Recognition of an Rv2179c-like exoribonuclease domain by a minibinder

A tyrosine on a helix of the target, the 3'-5' exoribonuclease Rv2179c-like domain-containing protein, offers both a ring to pack against and a hydroxyl for hydrogen bonding. Around it lie a strand, several loops and scattered lysines. All structures and binding outcomes here are computed, not measured.

Target sequence: MIHAMIDLETLSTNPNAVILTLGAVKFNPFGTGQSDPMYFKVDVDSQTKLGRHVQPETLDWWATQPKKIQEEALGESDRISIDETLKKINKYSVGVDVFWCQGPLFDYAILQNLYAQMGQPCPWNYWAIRDSRTLFSLVPRDPNEKRLEAHNALADCYHQAKKVQKVYKDLGVKNV

Starting binder, 71 residues: SRFEELRERMLELIEEFEGVEELEEYLEELRDLLEMLEEGAENPEDFDDTSFDAIMVLFEVYEEVMEEEAQ

In silico complex, binder last:
Amino acid sequence: MIHAMIDLETLSTNPNAVILTLGAVKFNPFGTGQSDPMYFKVDVDSQTKLGRHVQPETLDWWATQPKKIQEEALGESDRISIDETLKKINKYSVGVDVFWCQGPLFDYAILQNLYAQMGQPCPWNYWAIRDSRTLFSLVPRDPNEKRLEAHNALADCYHQAKKVQKVYKDLGVKNV
Amino acid sequence: SRFEELRERMLELIEEFEGVEELEEYLEELRDLLEMLEEGAENPEDFDDTSFDAIMVLFEVYEEVMEEEAQ
Repeated sequence: MIHAMIDLETLSTNPNAVILTLGAVKFNPFGTGQSDPMYFKVDVDSQTKLGRHVQPETLDWWATQPKKIQEEALGESDRISIDETLKKINKYSVGVDVFWCQGPLFDYAILQNLYAQMGQPCPWNYWAIRDSRTLFSLVPRDPNEKRLEAHNALADCYHQAKKVQKVYKDLGVKNV
Repeated sequence: SRFEELRERMLELIEEFEGVEELEEYLEELRDLLEMLEEGAENPEDFDDTSFDAIMVLFEVYEEVMEEEAQ
């Protein structure tokens, strides 16, 4: 069983947001460990030329982050085209049974909007989408949990996948 | 290589703060980051210099934060 966790860093919370970066990892929710990390940055200028949205409040928020985090997420070098972005996601999705994110009305709504804008079907079935936020709401928060708010799409995927595995174990979810 | 140098830096930081209860969850994050680096190096098709740089930046942010909290 192959599950994927996907995370986006963006310049807007609207479905037509400009995407900065995408991170992904694969995992088994009934096991431990994560595999097959993927990370890339998406070209910003070509997205804005397509009319994708940049929200001023989101820019203000990025400006409050540590400088190294800002430079990594917003830096202009090593960005790939929109077409290559979709090709990478399509290839990564082969053999994935379940697709996770924190808040599908954000990450998957944005990706679905981008795919529709480019005239391509999404590589996932809509019923295979899972919301990690919903899952996490079923358990008490650990008051001693410390985590740097890194705003790194790949690191966020690892963290969330690990937490999905912990919550599955804590709730006694059966692999039937 | 860049991979081996970063890996060594991560291991040194983990060893430096191992057993410091206040930092244990940061250490857990560093161990996950190290695993991510090692897994990426074994599967380089989807893990390139951009991915490596993202991990390195994140490591350096954790390094700074942990050293400040250890004071």

The tyrosine is the target's Y158. The binder meets the site with its second and third helices and the loop between them. Each candidate is an edited copy of the template, the best design so far, and is compared with it.

Where F47→L and E60→G are made, predicted affinity slips. In the template, loop residue F47 rests on the target's P37 and L154, and E60 in the third helix pairs with the target's K68. Leucine offers less surface, and glycine removes the charge and tends to loosen helices. The candidate has no reliable pose, and either edit could be responsible.

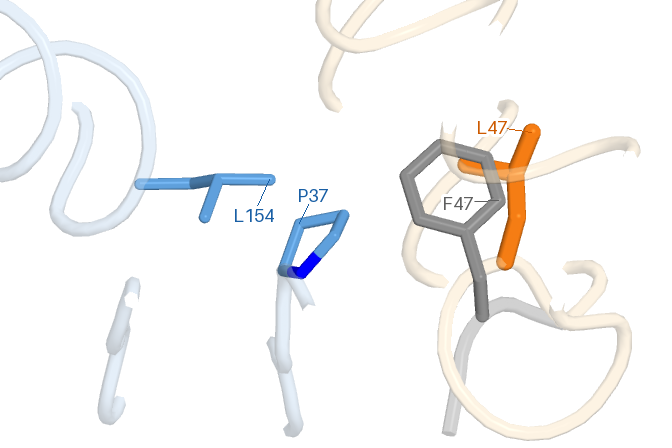
F47→L overlaid on the template's pose near P37 and L154, with the old side chain gray, the new one orange and target residues blue. These views use one predicted model apiece and draw its polar contacts as dashes; the text counts only contacts that most of the models share.

When E29→S and V57→A are introduced, modelled binding weakens. E29, in the second helix, forms a salt bridge with the target's R147 and a hydrogen bond to its H159, while V57, in the third, lies against its K68 and E72. The shorter replacements may fail to reach, though the pose is too uncertain to tell.

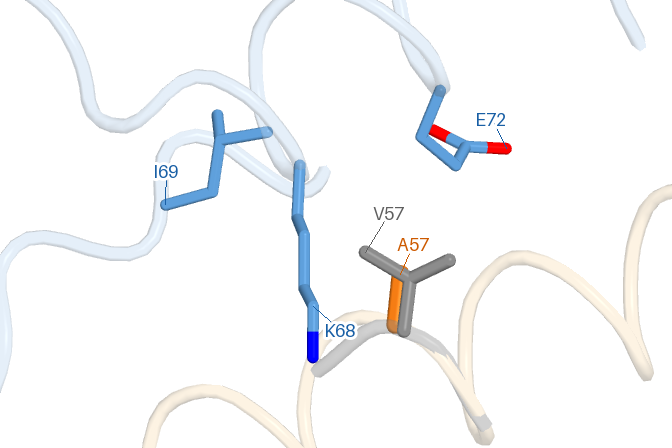
V57→A overlaid on the template's pose near the target's K68, I69 and E72.

Carrying L58→Y, the binder is expected to bind much as the template does. In the third helix, leucine touches the target's A150 and N152, whereas tyrosine touches A150 and A155. The ring apparently fits without adding an advantage, and the template stays.

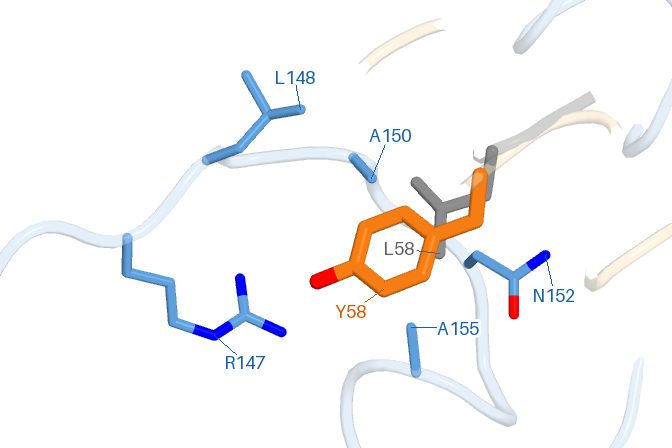
L58→Y near the target's A150, N152 and A155.

Where D46→L and S51→L are made, predicted affinity falls sharply. Loop residue D46 touches the target's M38, close to the like charge of its D36. S51, in the third helix, hydrogen-bonds to the backbone of the target's Y39, which leucine's side chain cannot do. No dependable pose emerges, and the two effects cannot yet be separated.

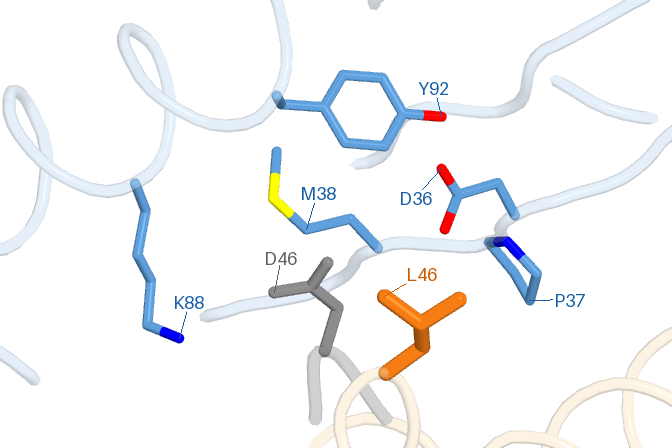
D46→L overlaid on the template's pose near the target's D36 and M38.

When E25→Q and L58→Q are introduced, computed binding is essentially unchanged. In the second helix, Q25 escapes repulsion from the target's D142 and still touches its K146, but gives up contact with E145 and a hydrogen bond to the K146 backbone. Q58 keeps the target's A150 and loses N152. Gains and losses may cancel, and neither edit is kept.

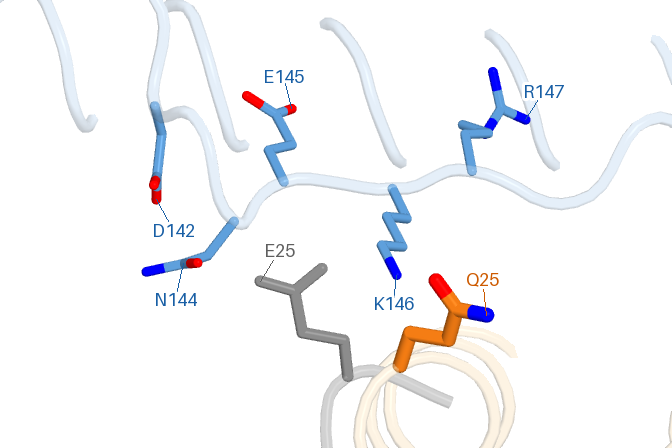
E25→Q near the target's D142, E145 and K146.

Carrying S51→A, the binder is predicted to be no different in strength from the template. Alanine still sits against the target's Y39 but cannot hydrogen-bond to its backbone. That bond therefore seems dispensable when the side chain stays small. Serine remains.

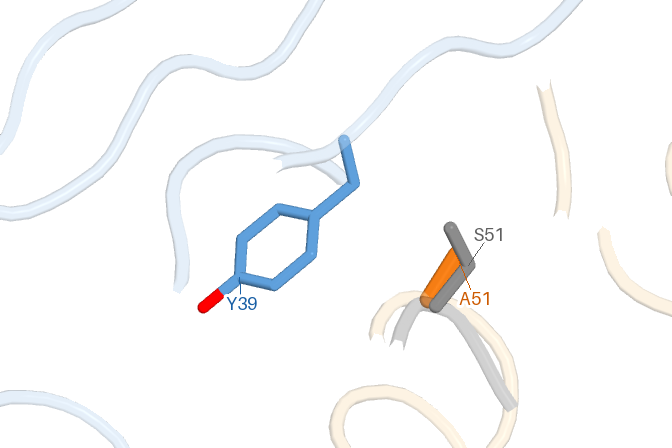
S51→A beside the target's Y39.

Where D46→E and S51→E are made, modelled affinity drops. The first edit keeps a negative charge near the target's D36, and the second puts a longer, charged side chain where serine meets its Y39. Repulsion and crowding are both plausible, but there is no trustworthy pose to confirm either.

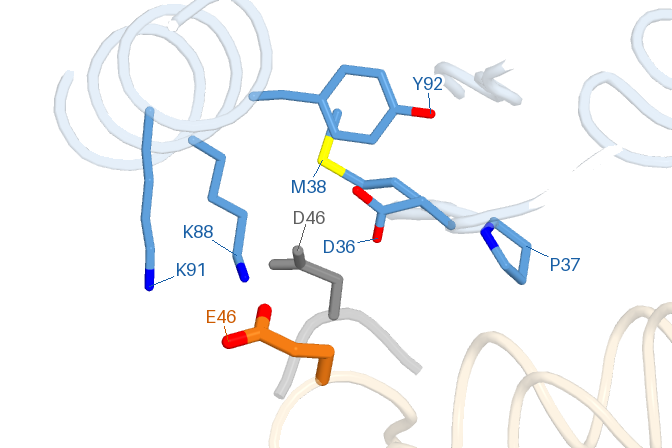
D46→E overlaid on the template's pose near the target's D36 and M38.

When D46→V is introduced alone, predicted binding improves. Valine keeps the contact with the target's M38 and packs against its D36, which now also forms a hydrogen bond with the binder's N43. Replacing a repelled charge with a compact nonpolar group probably lets the loop settle. The earlier leucine here came with an edit at 51, so it need not contradict this. The candidate becomes the template.

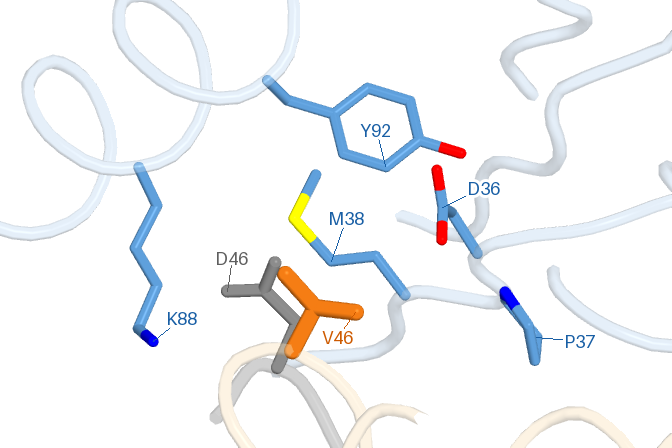
D46→V near the target's D36, M38 and Y92.

Carrying E39→Q, the binder is expected to be stronger than the template. The second-helix glutamate touches the target's S35 and P37. Glutamine keeps P37 and hydrogen-bonds to the backbone of the target's Q34. An amide can donate to a backbone carbonyl where a carboxylate cannot, which may explain the gain. The edit is carried forward.

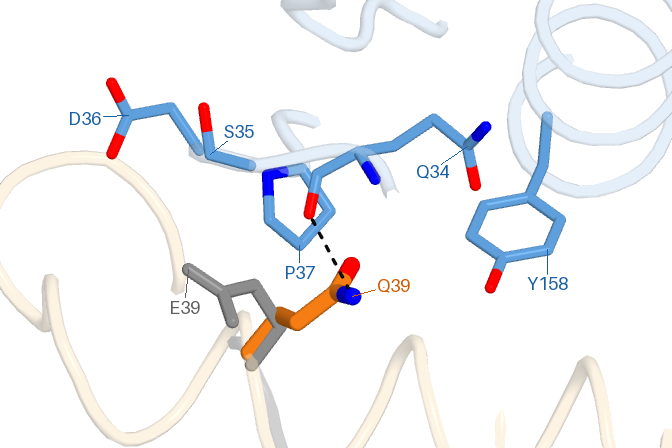
E39→Q near the target's Q34, S35 and P37.

Where S51→L is made alone, computed affinity plunges. The hydrogen bond to the target's Y39 disappears, leucine lies against its P37 instead, and the binder's V46 loses the target's D36 and M38. Since alanine was tolerated without that bond, bulk is the likelier cause, prying the neighboring loop away. This could also account for both earlier paired edits at 46 and 51.

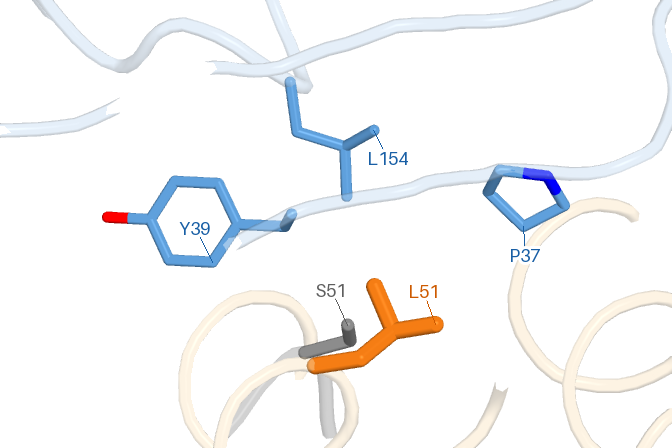
S51→L near the target's P37, Y39 and L154.

When M36→I and V57→F are introduced, modelled binding strengthens. In the second helix, methionine lies on the target's L154, A155 and Y158, while isoleucine keeps Y158 and turns to Q34 and P37. The binder's L33 also comes to rest on Y158. Phenylalanine retains valine's contacts with the target's K68 and E72 and reaches the nonpolar I69. Either edit may improve the fit, and both enter the template.

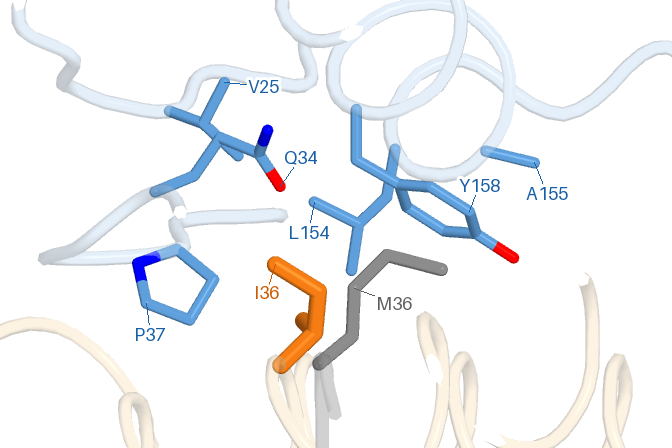
M36→I near the target's Q34, P37, L154 and Y158.

Carrying V61→D, the binder is predicted to be much weaker than the template. This third-helix valine only grazes the target's L148, and the candidate's pose is unresolved, so the contacts explain little. A carboxylate may be costly beside a nonpolar surface, and aspartate is also a poor helix former.

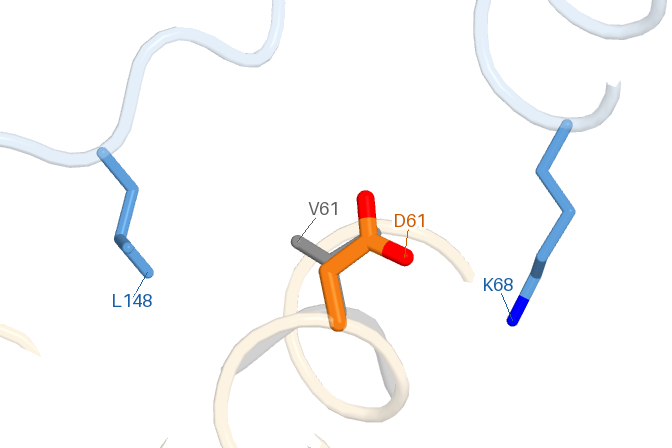
V61→D overlaid on the template's pose near the target's K68 and L148.

Where V46→A and L58→Q are made, expected affinity falls steeply. Alanine keeps the target's M38 but loses its Y92, glutamine keeps N152 but loses A155, and the binder shifts. Q58 was tolerated in an earlier pairing, which casts suspicion on A46, but the template has since changed and neither edit is isolated.

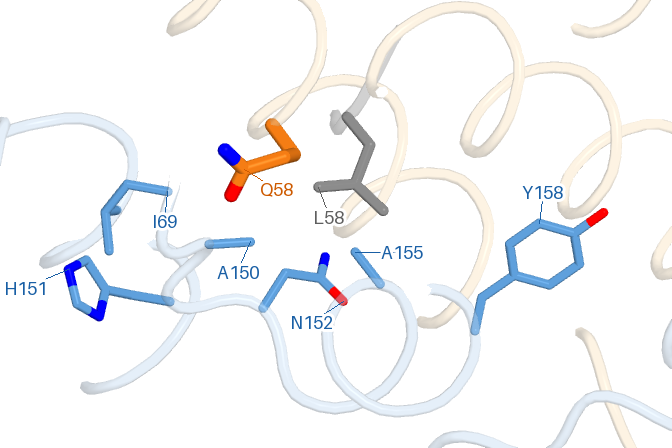
L58→Q near the target's A150, N152 and A155.

When E45→A and E60→H are introduced, predicted binding is improved. In the loop, alanine gives up a salt bridge with the target's K91 and scarcely touches it. E60 by now only brushes the target's K68, and histidine finds no lasting partner. The gain may be indirect: the binder's E64 now pairs with K68, its V46 regains the target's D36, and its E29 meets the target's L148. Both edits are kept, with the credit undivided.

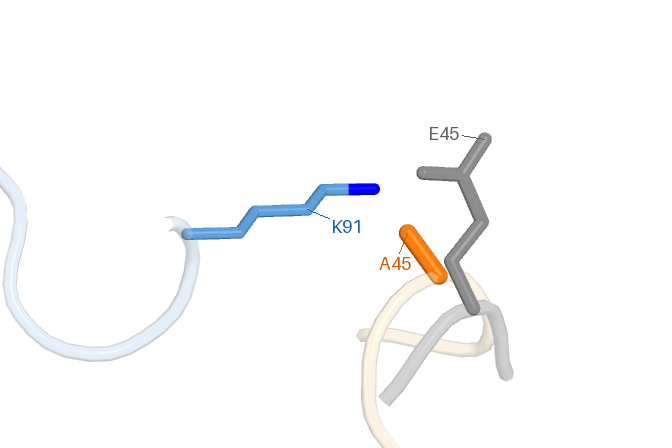
E45→A beside the target's K91.

Carrying F57→A and L58→A, the binder is expected to be far weaker than the template. Position 57 loses its hold on the target's K68, I69 and E72, while position 58 leaves A155 and hardly reaches N152. The binder adopts a different pose, suggesting that these neighbors together seat the third helix.

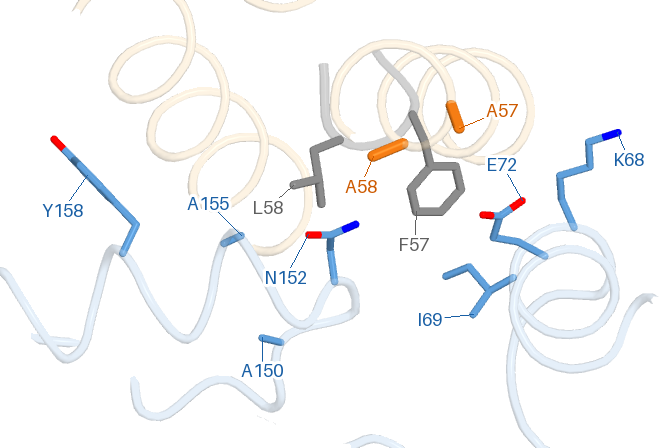
F57→A and L58→A near the target's K68, I69, E72, N152 and A155.

Where E29→D and T50→S are made, modelled affinity declines markedly. Aspartate still touches the target's H159 but loses glutamate's hydrogen bond to it and the contact with L148, forming a backbone hydrogen bond with Y158 instead. In the third helix, serine trades threonine's packing on the target's Y39 for a bond to its backbone. The binder's Y26, L33 and V65 also lose nonpolar contacts, which new polar ones apparently cannot replace. Either edit could be the cause.

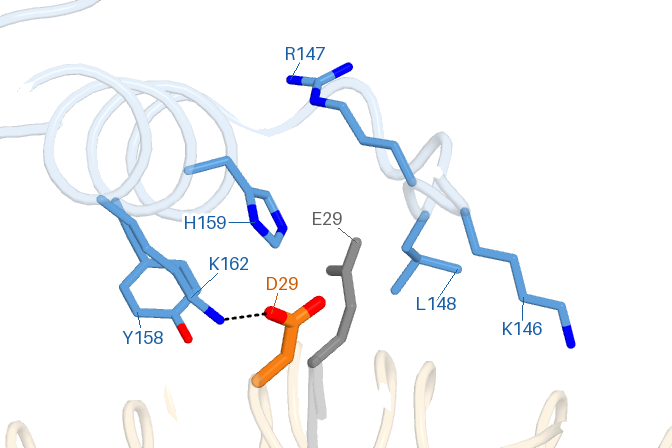
E29→D near the target's L148, Y158 and H159.

When I36→M is introduced, restoring the starting residue, computed binding is weakened. Methionine keeps the target's P37 and Y158 and exchanges Q34 for L154, while the binder's L33 and Y62 both lose Y158. This isolates a benefit from isoleucine, whose branched shape may let its neighbors close around the tyrosine.

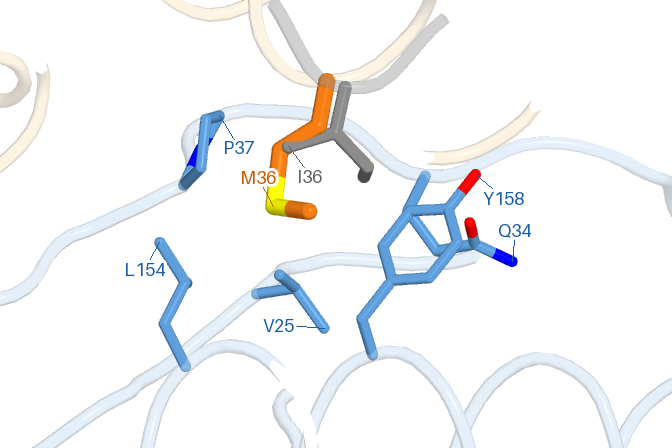
I36→M near the target's Q34, P37, L154 and Y158.

The best design carries M36→I, E39→Q, E45→A, D46→V, V57→F and E60→H. It is predicted to bind far better than the starting binder, with a confidently modelled interface.

Final binder: SRFEELRERMLELIEEFEGVEELEEYLEELRDLLEILEQGAENPAVFDDTSFDAIMFLFHVYEEVMEEEAQ

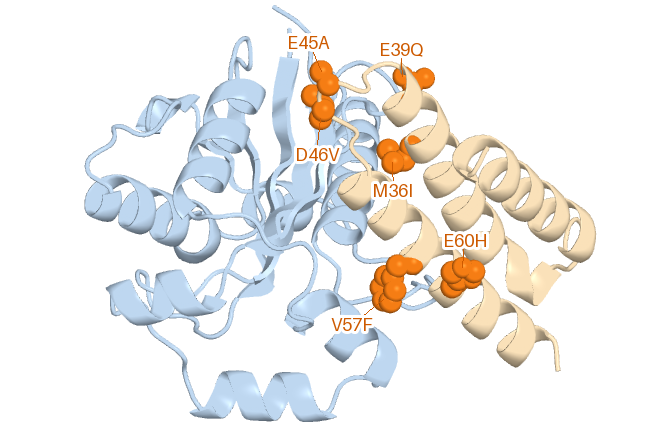
The final complex, with the target pale blue, the binder pale orange and side chains that differ from the start as orange spheres.

The predictions favor a binder that surrounds the target's Y158, with isoleucine at 36 supported by L33 and a hydrogen bond from Y62. Near the target's Q34 to Y39, they favor glutamine over glutamate at binder position 39, a compact nonpolar valine at 46, and a small serine or alanine at 51. On evidence from paired edits only, they favor substantial side chains at 57 and 58, and keeping F47, T50 and a glutamate at 29 that reaches the target's H159.

Salt bridges from the binder's E28 and D32 to the target's K162, D48 to K88, and E64 to K68 complete the modelled interface, though the one to K91 appears expendable. The predictions disfavor an acid at binder position 46, bulk at 51, aspartate at 61, and cutting both 57 and 58 back to alanine.